Biochemist: A helical valine sits amid the site this minibinder covers on an N-acetyltransferase domain-containing protein from Bacillota.

The target sequence is: MLKIRNVEMKDLPELVVIENLCFTKEEAASKEAFTSRIQIIPDSFFVAEKDGVIVGLVNGPVIETPFITDDLFDNIKANPASGGHQSILGLAVSPNIQKKGVASSLLAHLEKEARANIRETVTLTCKENLIRFYEKYGYINSGLSSSGHGGVTWHNMMKKLI

The starting binder, 92 residues long, is: MRRLFGEGFKYSIDELYEAIVDAAIEYIEEMGDEPDLEEIVEMLRRGKEAKGEEAFDFLAEVARRAKEVRGEELGEFFLRIYLLLKLAREEN

Predicted structure:
């Protein structure tokens, strides 16, 4: 049975492995970045477990603007109690567990928590080939991002929650 | 090629094993270069080409050795990697 919960520091090794299965070295969050996010924003960092094994993750800080910039990856701050925009810096699912609804379950859980904390939007960037996936879940393509993360072209996607 | 996110791209079980071993090597190398960690990295490099049940037997051996030289946390890390691969095989 799939369970979604907040991250704990003990999850770090498995999360690093999953991240590196899903992203290139240039794109993947480092162990240090994950350590910081687990410490600073555990309230918006979720993991999916199946049979006691972590199979997916989603995370991002709540930010003051409805779009992500590159400095965000380096400057994590604690989430406010309410308001703001829920970002997603990463959504990763173990490759051979994909197509079992893990990604959509993680996304739905993050959105539910964001609504409960009165966040205005969920905001993320994605590669062109994922635009249709996010559009399926109600996100609007807001054009090219200025982000150069991982040396890749990114598209801004946003979903209004309120 | 790896995906940023999502549904769709799948490895064969042998390819997933190799990718998992590579990710584990990188994780351990970032922990440090102490002799016990280097031993585990060398084991992983030698066993990377294992196929089928050999891959599972090998990960179990790495878990046992990691526990022996570094303790429960590293041993459990490799056990969870073993279980991730087993789960991936069962879901295919």
């Amino acid at each position: 049975m799939l369970k979604i919960r907040n991250v704990e520091m003990k999850d770090l090794p498995e999360l690093v492995v999953i991240e590196n299965l899903c992203f290139t070295k240039e794109e993947a969050a480092s162990k240090e970045a994950f350590t910081s996010r687990i410490q600073i924003i555990p309230d918006s960092f979720f993991v999916a477990e199946k049979d006691g094994v972590i199979v997916g993750l989603v995370n991002g800080p709540v930010i003051e603007t409805p779009f992500i910039t590159d400095d965000l990856f380096d400057n994590i701050k604690a989430n406010p109690a309410s308001g703001g925009h829920q970002s997603i810096l990463g959504l990763a699912v173990s490759p051979n567990i994909q197509k079992k609804g893990v990604a959509s379950s993680l996304l739905a859980h993050l959105e539910k928590e964001a609504r409960a904390n009165i966040r205005e939007t969920v905001t993320l960037t994605c590669k062109e080939n994922l635009i249709r996936f996010y559009e399926k879940y109600g996100y609007i393509n807001s054009g090219l991002s200025s982000s150069g993360h991982g040396g890749v072209t990114w598209h801004n996607m946003m979903k209004k929650l309120i | 090629m790896r995906r940023l996110f999502g549904e769709g791209f799948k490895y064969s079980i042998d390819e997933l094993y190799e990718a998992i071993v590579d990710a584990a090597i990188e994780y351990i190398e970032e922990m440090g270069d102490e002799p016990d960690l280097e031993e585990i990295v060398e084991m992983l490099r030698r066993g990377k080409e294992a196929k089928g049940e050999e891959a599972f037997d090998f990960l179990a051996e790495v878990a046992r050795r990691a526990k022996e030289v570094r303790g429960e946390e590293l041993g459990e890390f490799f056990l969870r990697i073993y279980l991730l691969l087993k789960l991936a095989r069962e879901e295919n």

Structural biologist: That is target Val17, which faces binder helices 1 and 4. Every structure and outcome here is computed, with no experiment to confirm it.

Biochemist: The first candidate is p.Gly8His + p.Leu84Lys. The binder's loop residue Gly8 makes a backbone hydrogen bond to target Gln98, and Leu84 in helix 4 rests on target Val53. Do these swaps strengthen the predicted hold?

Structural biologist: No, predicted binding gets far weaker, and no reliable pose emerges. A charge against valine may be costly, but the swaps aren't separated.

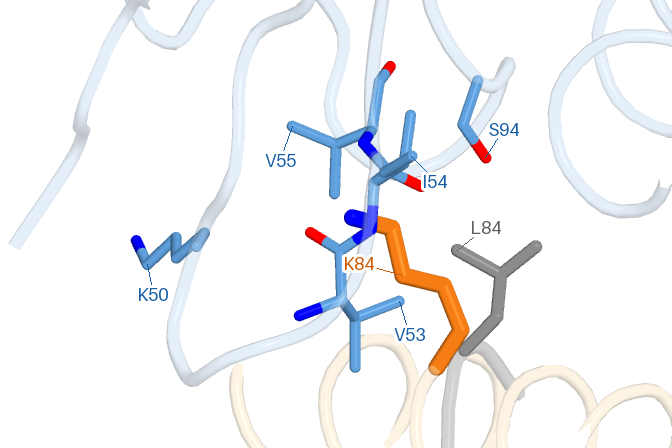
The p.Leu84Lys variant is laid onto the earlier pose, with the old side chain gray, the new one orange, and target Lys50, Val53, Ile54, Val55 and Ser94 blue. Dashes in these pictures mark polar contacts in a single prediction; the text goes by what most predictions agree on, which may be fewer bonds.

Biochemist: What's the effect of p.Leu84Pro, at that same contact with target Val53?

Structural biologist: Negative, strongly so in the prediction. The binder can't be placed with confidence. Proline probably distorts helix 4 while also removing leucine's hydrophobic contact.

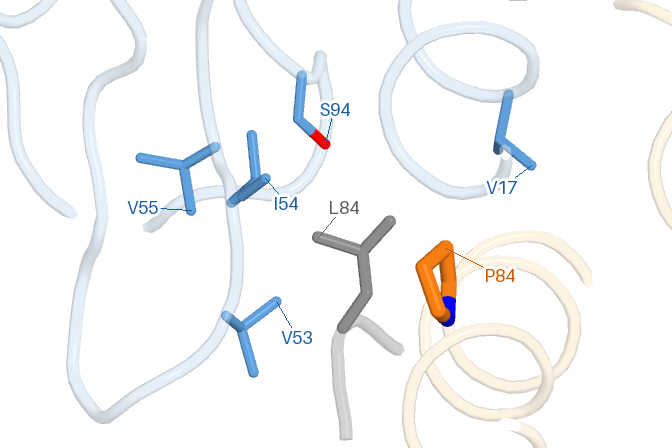
The p.Leu84Pro swap appears with target Val17, Val53, Ile54, Val55 and Ser94.

Biochemist: Binder Phe77, in helix 4, lies against target Pro13 and Val17. Does p.Phe77Tyr disrupt association?

Structural biologist: Yes, modelled association is severely disrupted, leaving no trustworthy pose. Tyrosine adds only a hydroxyl, so this nonpolar patch may lack either room or a hydrogen-bond partner for it.

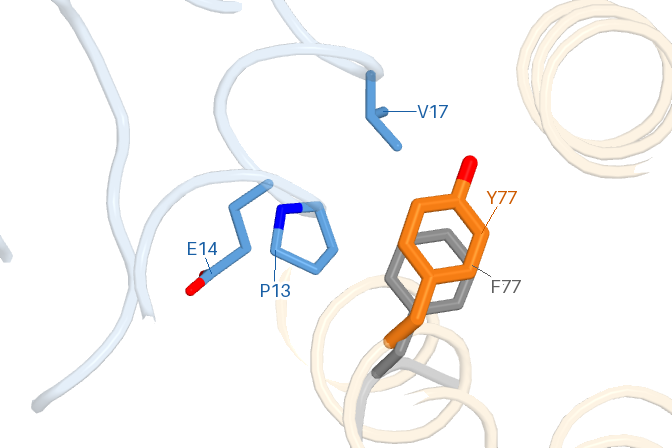
Target Pro13, Glu14 and Val17 are drawn around p.Phe77Tyr.

Biochemist: Binder Ile81, a turn along, also touches target Val17. Is binding better with p.Ile81Leu?

Structural biologist: Yes, it's predicted to be far better, and this becomes the baseline. Leu81 still meets Val17, while binder Leu4 gains target Leu130 and binder Phe5 loses target Tyr134. Leucine branches farther from the backbone, which may suit both the helix and the fit against valine.

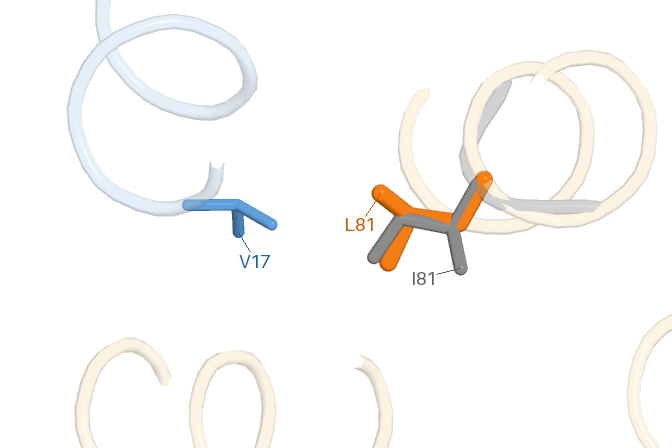
The p.Ile81Leu swap is shown beside target Val17.

Biochemist: Binder Tyr11, in the loop, leans on target Pro95, and its backbone bonds to target Asn96. Glu26, in binder helix 1, grazes target Asn20. Is p.Tyr11Met + p.Glu26Lys likely to hurt?

Structural biologist: No, it's expected to help, and both swaps join the baseline. Met11 keeps those contacts, Lys26 hydrogen-bonds to Asn20, and binder Arg80 bonds to the backbone of target Gly52. The new bonds might contribute, but neither swap can take sole credit.

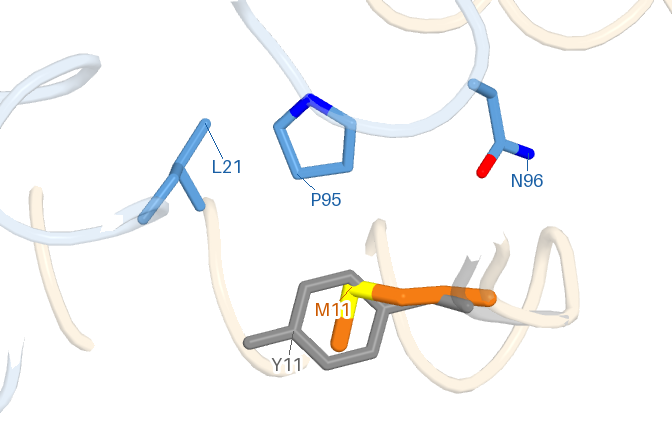
Target Leu21, Pro95 and Asn96 accompany p.Tyr11Met.

Biochemist: Any binding penalty from p.Phe77Ser + p.Glu91Asp? Binder Phe77 covers target Pro13 and Val17, while Glu91, also in helix 4, forms a salt bridge with target Lys50 and touches Lys100.

Structural biologist: Yes, a large predicted penalty. Ser77 retains only Pro13, and Asp91 merely brushes target Gln98. The binder's N-terminal loop gains contacts, but its Arg80 loses the bond to target Gly52. Both replacements seem too short for their old partners, and either could be responsible.

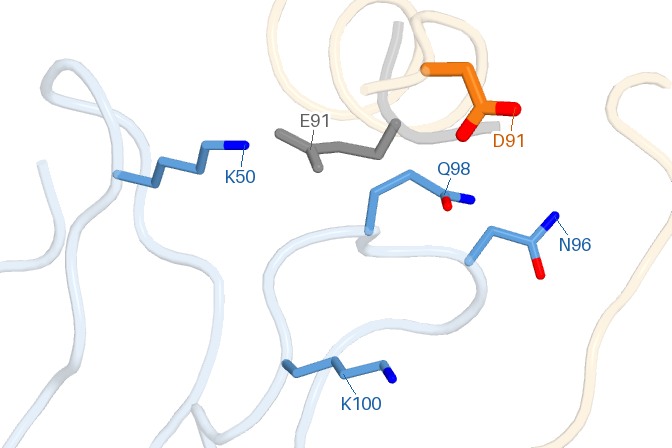
The p.Glu91Asp swap appears with target Lys50, Asn96, Gln98 and Lys100.

Biochemist: Binder Glu7, in the loop, only skims target Gln98. Does p.Glu7Asp strengthen the hold?

Structural biologist: No, computed binding stays roughly where it is, so the baseline stands. Asp7 has no lasting contact, though binder Phe9 picks up target Pro95. There is probably little to lose by shortening this side chain.

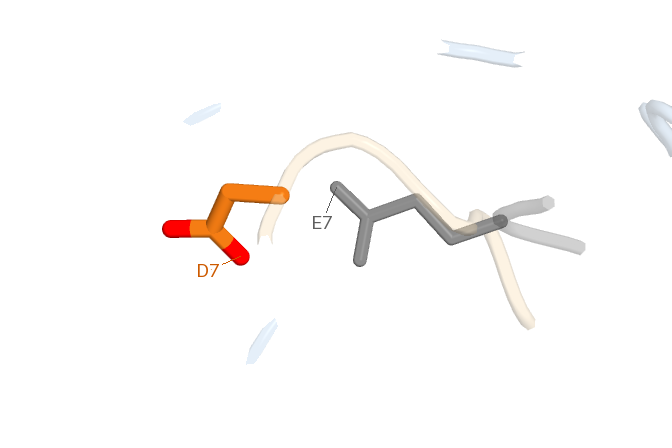
For p.Glu7Asp, the old binder is laid onto the new pose, with no target residue near enough to draw.

Biochemist: What's the effect of p.Gly8Phe + p.Ala23Leu? Binder Gly8 has its backbone bond to target Gln98, and Ala23 in helix 1 sits on target Val17.

Structural biologist: Negative, by prediction. Phe8 rests against Gln98 without that bond, and Leu23 spreads over target Val17, Asn20 and Leu21. The binder's N-terminus gains contacts, but its Leu16, Ile20 and Lys26 lose their respective links to target Pro95, Leu21 and Asn20. Added bulk may nudge helix 1 away, though neither swap is isolated.

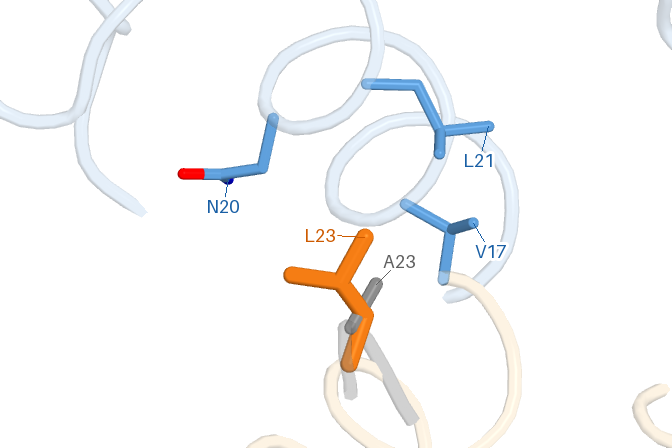
Target Val17, Asn20 and Leu21 are drawn around p.Ala23Leu.

Biochemist: Binder Lys26 hydrogen-bonds to target Asn20. Does p.Lys26Leu disrupt association?

Structural biologist: No, modelled association is essentially unaffected, and lysine stays. Leu26 just grazes Asn20, and binder Arg80 loses its bond to target Gly52. Binder Phe9 and Glu30 gain target Pro95 and Lys31, respectively. Either those hydrogen bonds matter little or the new contacts compensate.

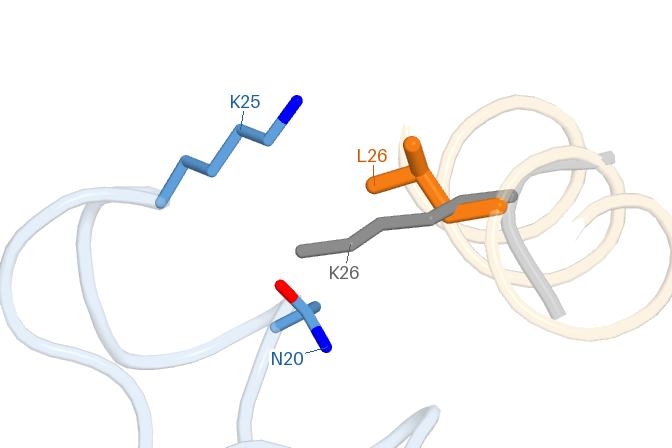
The p.Lys26Leu swap is shown with target Asn20 and Lys25.

Biochemist: Is binding better with p.Gly8Asp + p.Leu87Ile? Binder Gly8 bonds to target Gln98, and Leu87 in helix 4 lies against target Lys50 and Ile97.

Structural biologist: No, it's predicted to be about the same, and neither is kept. Asp8 hardly reaches Gln98, while Ile87 retains Lys50 and trades Ile97 for target Val53. One hydrophobic contact may replace another, and the glycine's bond looks dispensable in this pairing.

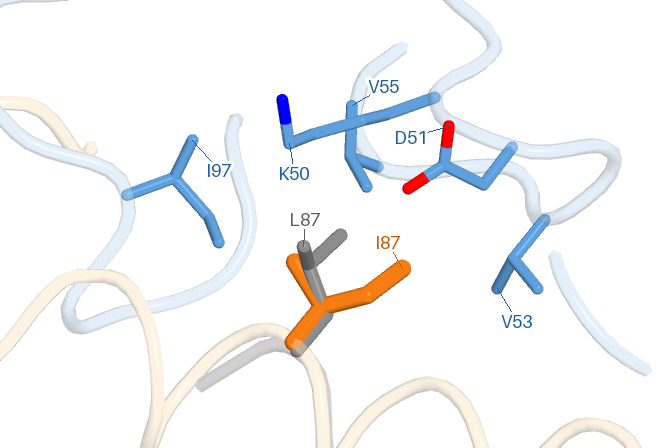
Target Lys50, Asp51, Val53, Val55 and Ile97 accompany p.Leu87Ile.

Biochemist: Binder Gly6, in the loop, lightly brushes target Leu91 and Val93. Is p.Gly6Ala likely to hurt?

Structural biologist: No, the computed interaction stays much the same, and the baseline is unchanged. Ala6 finds no steady partner, while binder Phe9 gains target Pro95. The loop presumably has room for a methyl group.

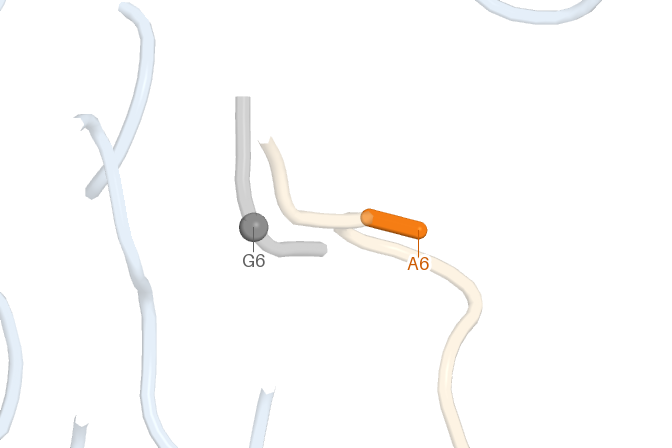
For p.Gly6Ala, the old binder is overlaid on the new pose, with no target residue within drawing range.

Biochemist: Binder Tyr27, in helix 1, contacts target Pro13, Val16 and Lys31. Any penalty from p.Tyr27Val?

Structural biologist: None; it's a predicted bonus, and it enters the baseline. Val27 keeps Pro13 and Val16, and binder Glu30 takes over against Lys31. Binder Lys26 and Arg80 lose their hydrogen bonds to target Asn20 and Gly52. A compact hydrophobic group may fit this patch more comfortably than a long aromatic one.

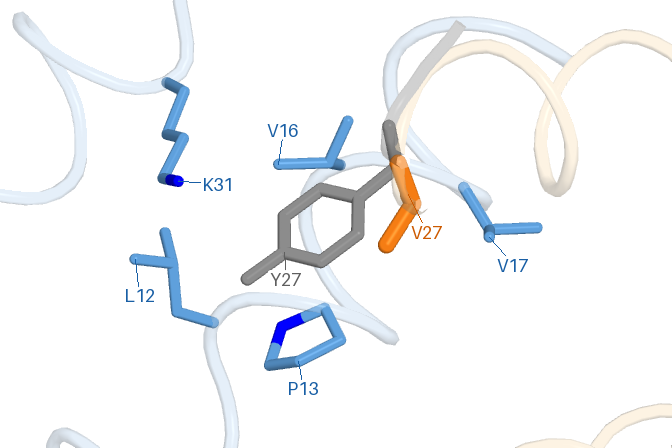
The p.Tyr27Val swap appears with target Leu12, Pro13, Val16, Val17 and Lys31.

Biochemist: Binder Leu81 sits on target Val17, and binder Glu91 pairs with target Lys50. Does p.Leu81Phe + p.Glu91Phe strengthen the hold?

Structural biologist: No, predicted binding gets much weaker. Phe81 touches target Glu14 and Val17, and Phe91 lies along target Lys50, Ile97 and Lys100 with no salt bridge. Binder Lys26 and Glu30 slip off target Asn20 and Lys31. Crowding at Val17, the lost charge pair, or both could explain it.

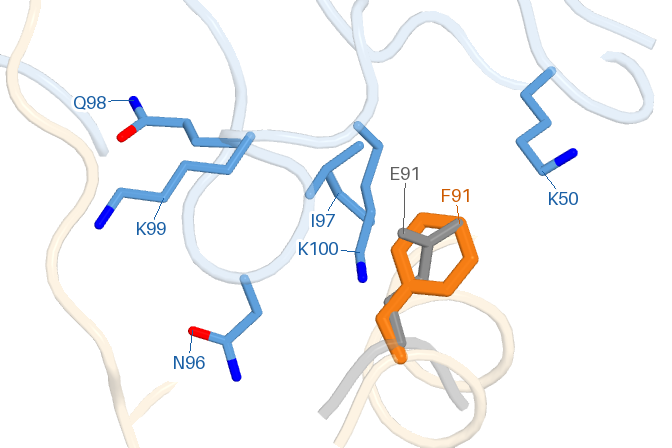
Target residues including Lys50, Ile97 and Lys100 surround p.Glu91Phe.

Biochemist: What's the effect of p.Leu81Tyr alone, at that contact with target Val17?

Structural biologist: Negative, and the computed loss is large. Tyr81 still meets Val17, but binder Lys26 leaves target Asn20. Together with the phenylalanine candidate, this suggests that a ring is too bulky here.

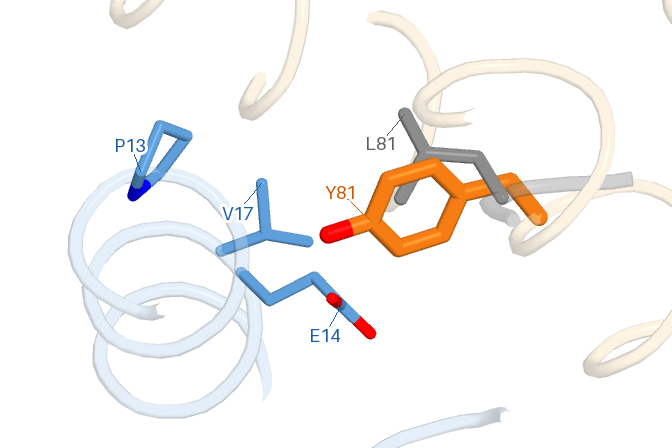
The p.Leu81Tyr swap is shown with target Pro13, Glu14 and Val17.

Biochemist: Binder Ile13, in helix 1, skims target Asn96, and Glu38 in binder helix 2 has no regular target contact. Does p.Ile13Met + p.Glu38Arg disrupt association?

Structural biologist: No, predicted association hardly moves, and neither is carried forward. Met13 still skims Asn96, and Arg38 finds no partner. Both seem too peripheral to matter much, even with a charge reversal.

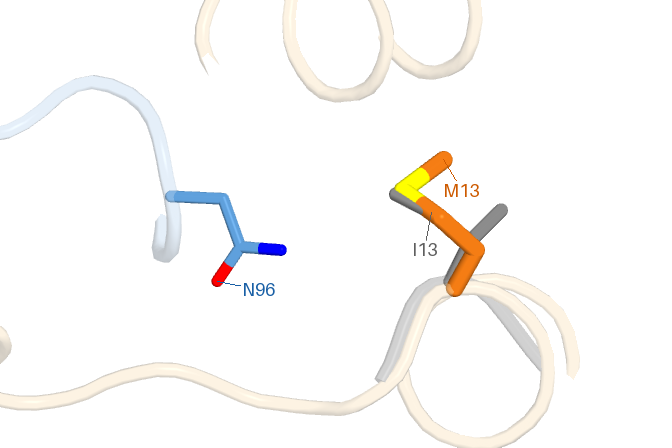
Target Asn96 is drawn beside p.Ile13Met.

Biochemist: In this baseline, the binder's loop residue Phe5 only grazes target Phe23, Leu91 and Leu130. Is binding better with p.Phe5Val?

Structural biologist: No, modelled binding is about the same, so phenylalanine stays. Val5 settles against target Leu91 and Phe133. The loop may simply adjust to either hydrophobic side chain.

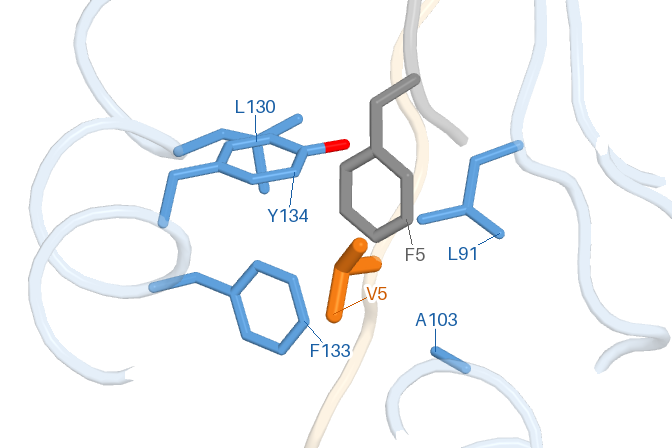
For p.Phe5Val, the old binder is laid onto the new pose beside target Leu91, Ala103, Leu130, Phe133 and Tyr134.

Biochemist: Binder Glu91 has its salt bridge to target Lys50. Is p.Glu91Gln likely to hurt?

Structural biologist: No, the interaction is expected to stay about the same, and glutamate remains. Gln91 makes only glancing contact with target Lys50, Asn96, Ile97 and Lys99. The bridge therefore looks optional, which points suspicion at binder positions 77 and 81 in the earlier paired swaps.

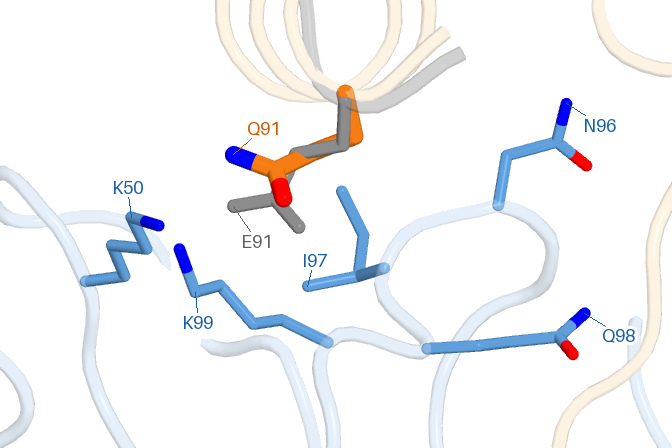
The p.Glu91Gln swap appears with target Lys50, Asn96, Ile97, Gln98 and Lys99.

Biochemist: Binder Met11 rests on target Pro95, with a backbone bond to target Asn96. Any penalty from p.Met11Arg?

Structural biologist: None predicted, and no bonus either, so methionine stays. Arg11 exchanges the Pro95 contact for a hydrogen bond to the backbone of target Leu21. The Asn96 bond survives, plausibly because it needs no particular side chain.

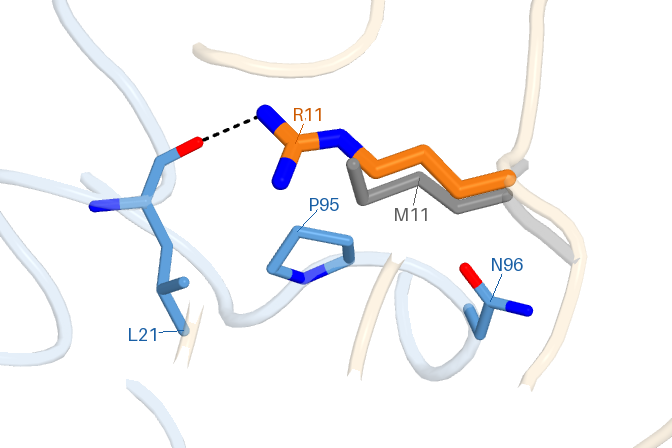
Target Leu21, Pro95 and Asn96 are drawn around p.Met11Arg.

Biochemist: Which candidate ranks best overall?

Structural biologist: The one carrying p.Tyr11Met + p.Glu26Lys + p.Tyr27Val + p.Ile81Leu. Its interface is confidently modelled, and it's predicted to bind far better than the start.

Its sequence is: MRRLFGEGFKMSIDELYEAIVDAAIKVIEEMGDEPDLEEIVEMLRRGKEAKGEEAFDFLAEVARRAKEVRGEELGEFFLRLYLLLKLAREEN

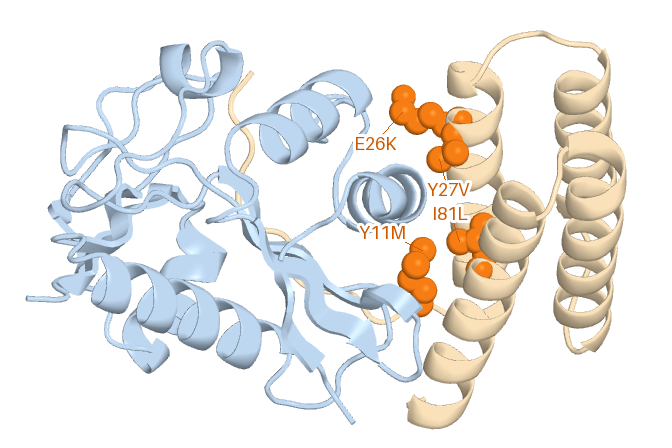
The whole final complex shows the target in pale blue, the binder in pale orange, and side chains that differ from the start as orange spheres.

Biochemist: So what does this target want from a binder?

Structural biologist: The predictions favor closely fitted hydrophobic side chains over target Pro13, Val16, Val17 and Val53. On the binder, that means phenylalanine at 77, leucine at 81 and 84, and a compact valine at 27. Binder Leu16 and Ile20 cover target Leu21, and binder Arg80 pairs with target Glu14, though no swap tests them. Binder Met11 and Lys26 help as a pair, yet each is replaceable, and the loop and the charge at binder 91 tolerate several changes.

They disfavor an added hydroxyl at binder 77, a ring at 81 and proline at 84. Serine at 77, lysine at 84 and bulk at 23 are also suspect, although that evidence comes only from paired swaps. Around target Val17, the predictions favor a matching shape over extra contacts.